User: The target is tRNA-(Guanine-N1)-methyltransferase from Rhodobacterales: MTQFIDIGATTDIPVRGARIVRTLHGDIALFHTASGAIYAVDEYLEGKAGPLSNGIQHDEKVTDPMRNWIFDLATGEAQGADEGCVGTYEVKVEKGRVLLAVSAVLAQVAAE

The starting binder is a nanobody: ELQLVESGGGLVQAGGSLTVSCAASGFVDLIKLMGWSRQAPGKERELVAMILKNGVKNYADTVEGRFTISRDNAKNTLYLQMNSLKPEDTAMYYCVALAKRDGPGTITLKLYWGQGTQVTVSG

Where do they meet?

Expert: The binder's CDR3 pairs backbone to backbone with target Ile20 and Arg22, while its side chains cover target strand residues Ile5, Ile7 and Val21 and helix residues Val105 and Val109. CDR2 lies against target Met1 and Gln3. Numbering is sequential along each chain, not an antibody scheme. All structures and binding effects here are computed, not measured.

User: Binder Leu98 touches target Val105, Asp102 grazes target Arg19, Thr106 meets target Arg19, Ile20 and Arg22, and Leu109 covers target Ile5, Ile7, Val21 and Val105. Choose one label for L98Y, D102T, T106I and L109I together: beneficial, detrimental, or neutral.

Expert: Detrimental, severely so in the prediction. No reliable pose emerges, and no single mutation can be blamed.

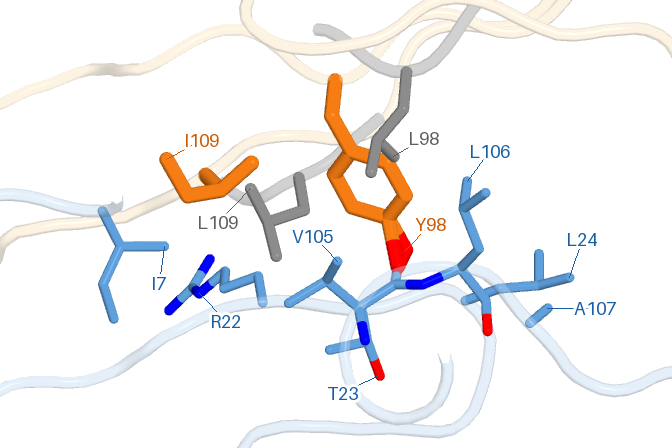
L109I and L98Y near target Ile7, Arg22 and Val105, with old side chains gray, new ones orange and target residues blue. In every panel, a dashed line is a polar contact in that particular model; the text counts only contacts that most of the models share.

User: Binder Lys100 rests on target Ile7, and Leu111 on target Leu24 and Val109. Does K100R with L111F do anything to binding at all?

Expert: Yes, it is predicted to weaken it. Arg100 forms a salt bridge with target Asp12, and Phe111 lies along the target helix. Several binder contacts with target Met1 disappear, which may offset those gains.

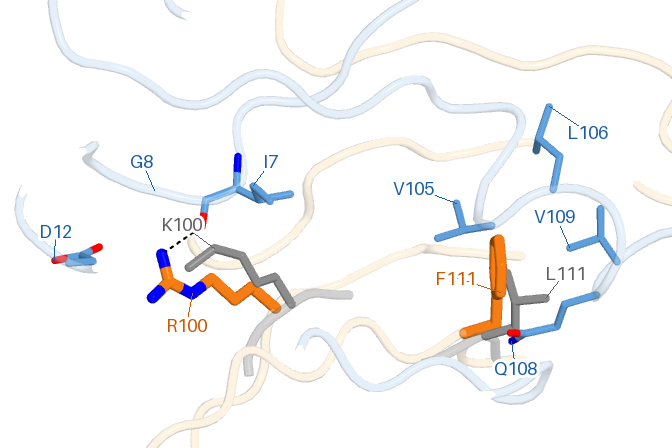
L111F and K100R with target Ile7, Asp12, Val105 and Val109.

User: Binder Leu98 meets target Val105, and Gly105 pairs with target Ile20's backbone. Does the L98G, G105E mutant hold on more tightly?

Expert: Seemingly not; its predicted grip loosens sharply, leaving no dependable pose. Losing leucine's hydrophobic packing may contribute.

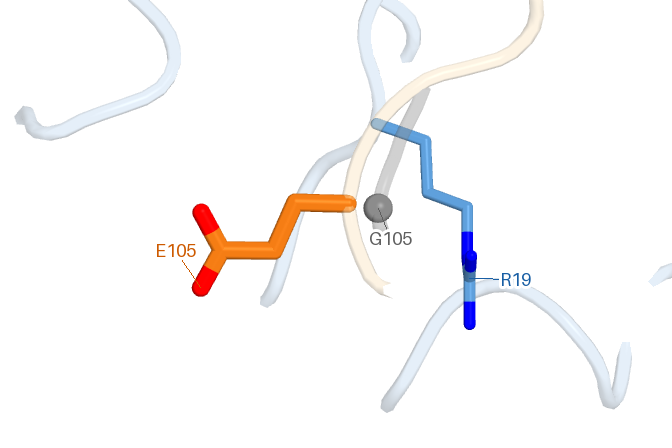
G105E beside target Arg19.

User: Binder Asn58 hydrogen-bonds to target Gln3, and Leu109 covers the hydrophobic patch around target Val21. Is N58D with L109H beneficial, detrimental, or neutral?

Expert: Strongly detrimental, as modelled, with no credible placement. A polar ring probably suits that patch poorly.

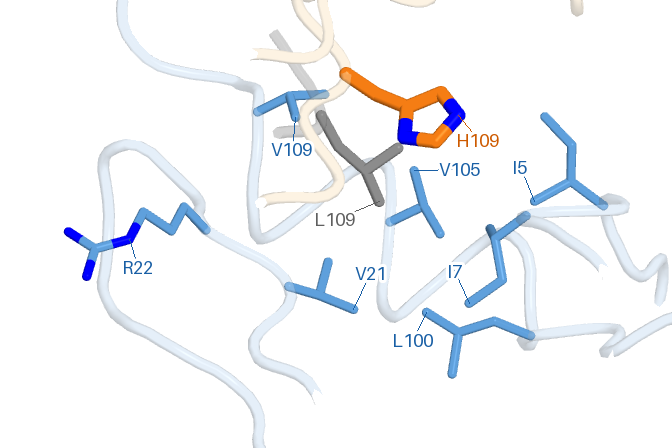
L109H among target Ile5, Ile7, Val21 and Val105.

User: Binder Leu33 touches target Val102, and Leu109 occupies that same patch. Does L33W with L109R affect binding?

Expert: Yes, predicted binding weakens. The nanobody docks differently, with Trp33 against target Asn54, Ile56 and Pro65, and Arg109 against target Ile20 and Ser53. The move may avoid burying a charge.

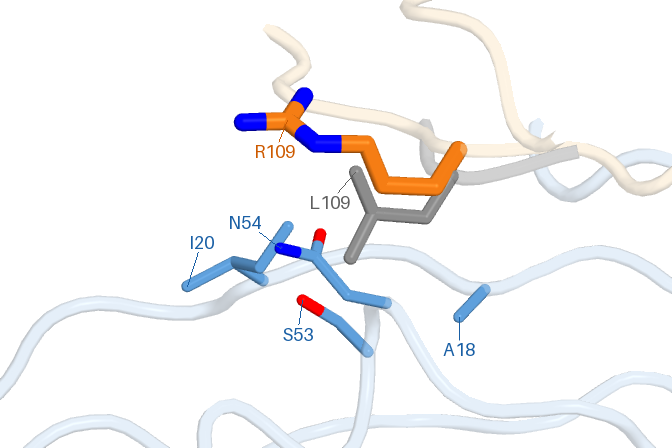
L109R near target Ala18, Ile20 and Ser53, with the old binder laid onto the new pose.

User: Binder Asn58 contacts target Met1 and Gln3, and Leu109 the patch. Does the N58L, L109N mutant grip more tightly?

Expert: Seemingly not; its computed grip is far looser, and no pose is convincing. Asparagine is probably too polar for the patch, though losing the Gln3 hydrogen bond could also matter.

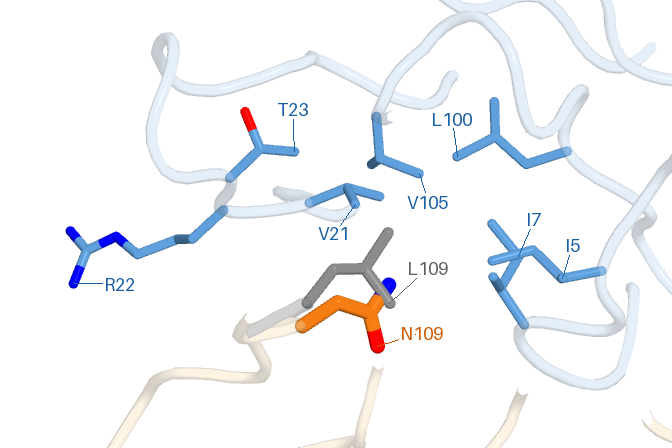
L109N near target Ile5, Val21 and Val105, with the mutant laid onto the earlier pose.

User: Binder Leu52 touches target Gln3, Val96 has no lasting contact, Leu109 fills the patch, and Leu111 meets target Leu24 and Val109. Which label fits L52V, V96W, L109Q and L111Y together?

Expert: Detrimental, by a wide predicted margin, with no trustworthy pose. Another polar replacement for binder Leu109 is a suspect, but it isn't isolated.

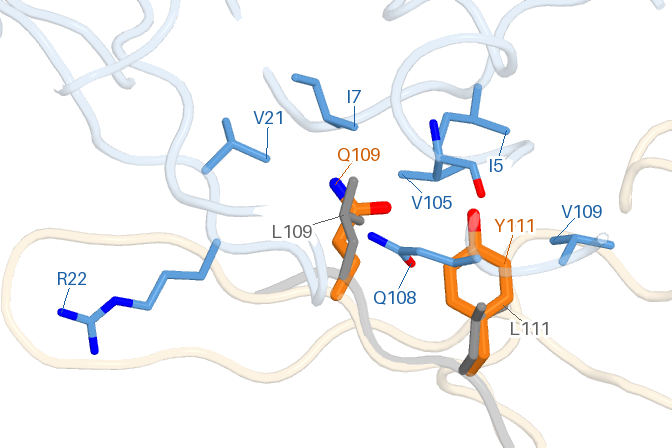
L109Q and L111Y near target Val21, Val105 and Val109, with the mutant laid onto the earlier pose.

User: Binder Asn58 hydrogen-bonds to target Gln3, and Gly105 to target Ile20's backbone. Does N58S with G105R do anything to binding?

Expert: Yes, it is predicted to strengthen it, making this the best design so far. Ser58 and Arg105 preserve those bonds, and the arginine adds hydrogen bonds to target Ser53 and Asn54. That reach plausibly helps. Both mutations carry forward.

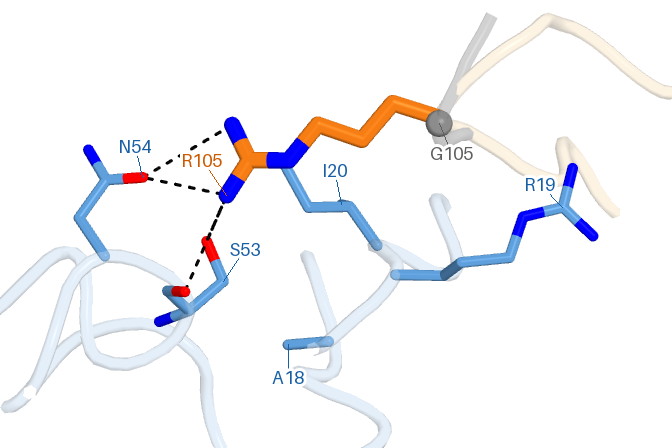
G105R with target Ile20, Ser53 and Asn54.

User: Binder Leu98 rests on target Val105, and Pro104 skims target Arg19. Does the L98W, P104D mutant hold tighter?

Expert: Seemingly not; its modelled grip loosens greatly. Trp98 spreads onto target Leu106 and Val109, while Asp104 gains nothing and binder Leu33 loses target Val102. The bulky ring may disturb neighboring packing.

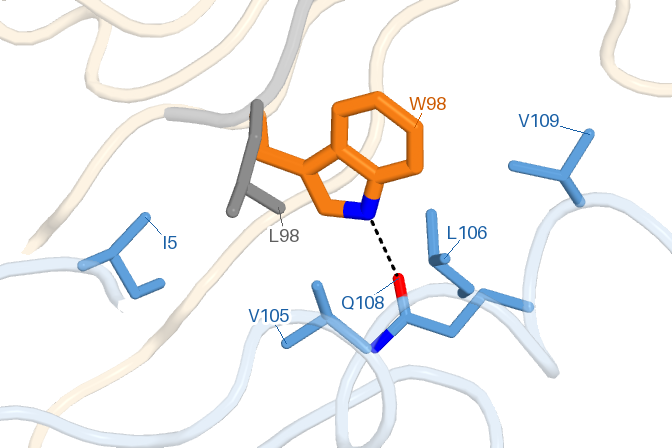
L98W against target Val105, Leu106 and Val109.

User: Binder Lys32 grazes target Asp6, Val56 target Gln3, and Asp102 target Ile7 and Arg19. Binder Leu111 now touches target Leu106 and Val109. Choose a label for K32Q, V56G, D102S and L111F together.

Expert: Beneficial in the prediction, so all four join the best design so far. Phe111 covers target Val105, Gln108 and Val109, and its backbone hydrogen-bonds to that glutamine. The other three make little contact. Aromatic packing may help, but L111F also appeared in a weaker mutant, so its companions seem to matter.

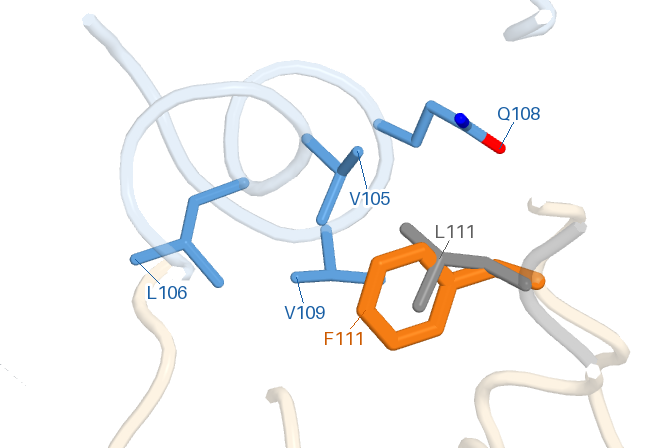
L111F against target Val105, Gln108 and Val109.

User: Binder Ser58 now only brushes target Gln3, and Phe111 lies on the helix. Does S58N with F111Y change binding?

Expert: Yes, it is expected to weaken it. Asn58 grazes target Met1. Tyr111 hydrogen-bonds to target Val105's backbone, but binder Leu109 loses that valine. Accommodating the hydroxyl may cost packing.

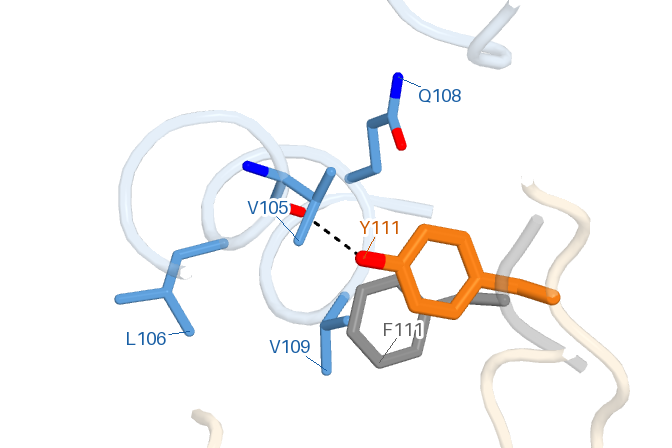
F111Y beside target Val105, Gln108 and Val109.

User: Binder Arg105 reaches target Ser53 and Asn54, and Leu109 touches target Ile5, Val21 and Val105. Does the R105Q, L109I mutant hold on more firmly?

Expert: Seemingly not; its predicted grip loosens. Backbone pairing survives, but Gln105 loses the side-chain hydrogen bonds, and Ile109 loses target Ile5 and Val21. Shorter reach and different branching could both contribute.

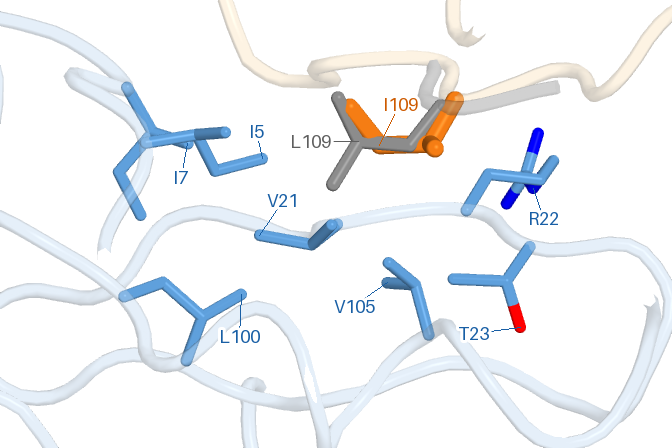
L109I near target Ile5, Val21 and Val105.

User: Binder Lys100 now hydrogen-bonds to target Asp6's backbone, and Thr108 skims target Arg22. Is K100M with T108Q beneficial, detrimental, or neutral?

Expert: Neutral, as computed, and neither is kept. Met100 exchanges the hydrogen bond for contact with target Ile7, perhaps an even trade. Gln108 stays peripheral.

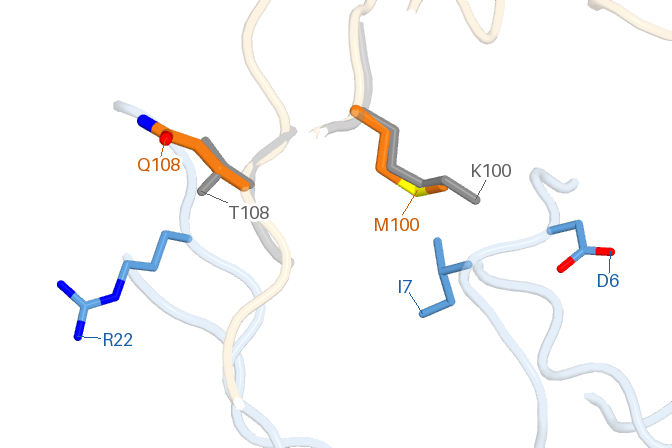
K100M and T108Q with target Asp6, Ile7 and Arg22.

User: Binder Gly56 brushes target Gln3, and Arg105 bonds to target Ser53 and Asn54. Does G56R with R105A do anything?

Expert: Yes, it weakens predicted binding. Arg56 gains a hydrogen bond to target Gln3, but Ala105 retains only the backbone pairing, probably the larger effect.

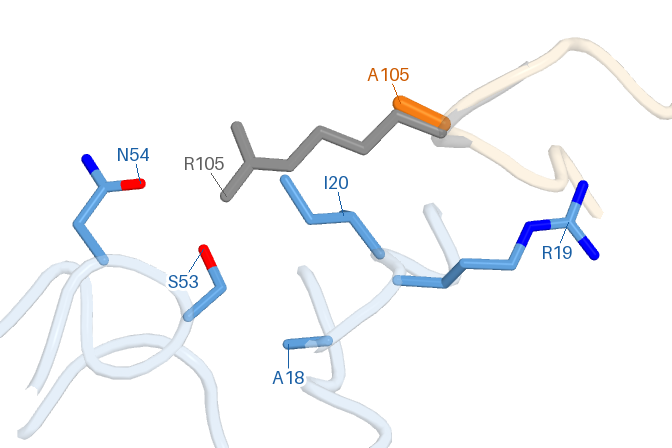
R105A with target Ile20, Ser53 and Asn54.

User: Binder Lys57's backbone bonds to target Gln3, Arg105 reaches target Ser53 and Asn54, Thr106 touches target Arg22, and Leu109 fills the patch. Does the K57N, R105N, T106W, L109Y mutant grip better?

Expert: Seemingly not; its modelled grip is much looser, with no reliable placement. Tyrosine may crowd the patch, but there are no contacts to settle the cause.

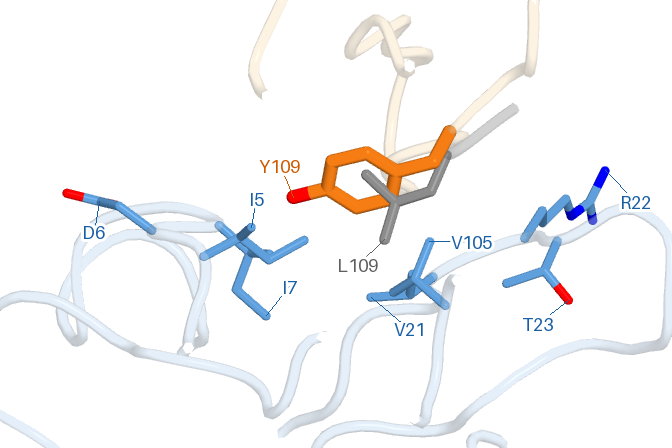
L109Y among target Ile5, Ile7, Val21 and Val105.

User: With binder Arg105 and Leu109 making those same contacts, which label suits R105S plus L109A?

Expert: Detrimental, with a large predicted loss. Ser105 no longer reaches target Ser53 and Asn54, and Ala109 loses target Ile5 and Val21. Both side chains appear too short.

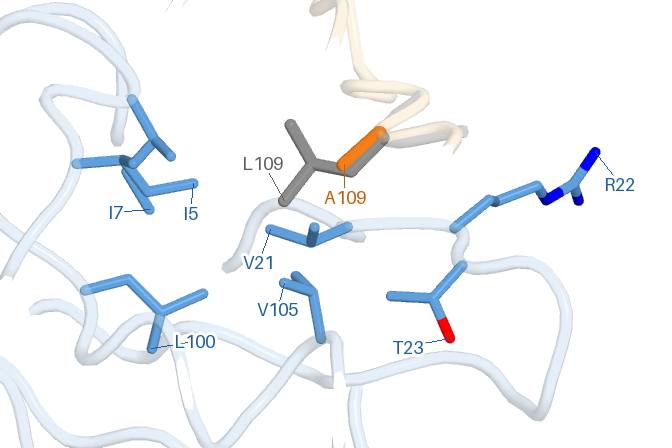
L109A near target Ile5, Val21 and Val105.

User: Binder Ala99 has no stable target contact, and Lys100 bonds to target Asp6's backbone. Does A99P with K100R alter binding?

Expert: Yes, predicted binding strengthens, and both enter the best design so far. Arg100 keeps that bond, adds a salt bridge to target Asp6 and touches target Ile7, despite the like charge of target Arg97 nearby. Pro99 stays off the target but may stiffen the loop. K100R was earlier part of a weaker mutant, so any benefit may depend on context.

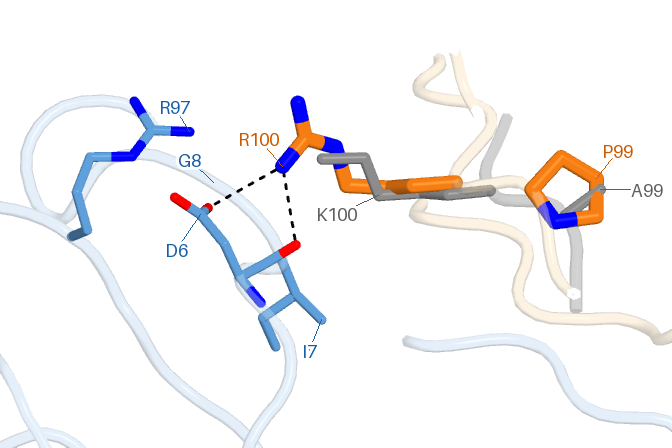
K100R and A99P with target Asp6, Ile7 and Arg97.

User: Binder Gly56 grazes target Gln3, and Ser102 target Arg19. Does the G56N, S102T mutant hold on more tightly?

Expert: Seemingly not; its predicted grip stays similar, and neither is kept. Asn56 hydrogen-bonds to target Gln3, while Thr102 makes no lasting contact. A bond at the rim may merely replace one with water.

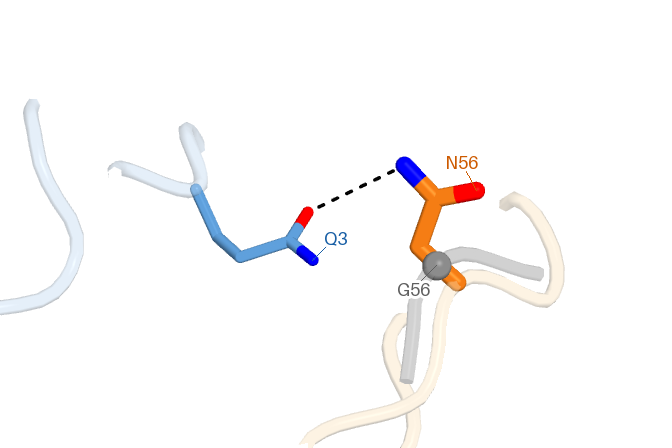
G56N beside target Gln3.

User: Which design comes out best overall?

Expert: The one carrying K32Q, V56G, N58S, A99P, K100R, D102S, G105R and L111F. It is predicted to bind far better than the start, with a confidently modelled interface.

Its sequence is: ELQLVESGGGLVQAGGSLTVSCAASGFVDLIQLMGWSRQAPGKERELVAMILKNGGKSYADTVEGRFTISRDNAKNTLYLQMNSLKPEDTAMYYCVALPRRSGPRTITLKFYWGQGTQVTVSG

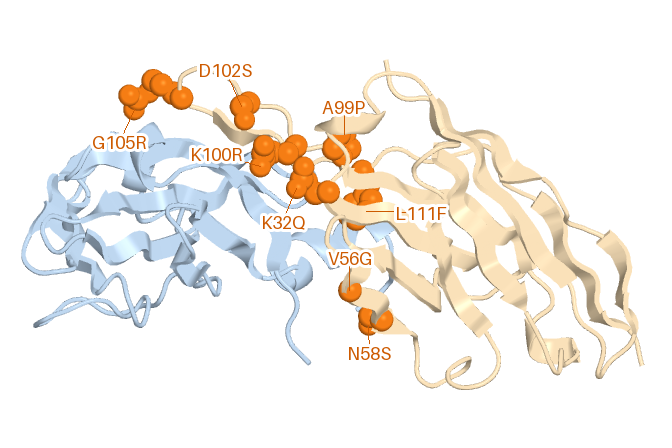
The final complex, with the target pale blue, the binder pale orange and side chains that differ from the start as orange spheres.

User: What does this target want from a binder?

Expert: The predictions favor a CDR3 paired with the backbone of target Ile20 and Arg22, placing binder Ile107 and Leu109 on the hydrophobic strands. Against the target helix, they favor binder Leu98 and, in the final context, Phe111.

Around that core they favor long, hydrogen-bonding side chains. Binder Arg100, alongside Pro99, pairs with target Asp6. Binder Arg105 can reach target Ser53 and Asn54, although those bonds are absent from the final model.

They disfavor replacing binder Leu109, whether with polar, charged, aromatic, smaller or differently branched residues. They also disfavor glycine or large rings at binder position 98 and shorter side chains at 105, and extra hydrogen bonds to target Gln3 from position 56 bring no evident gain. Every mutant combines mutations, so each of these preferences is an inference.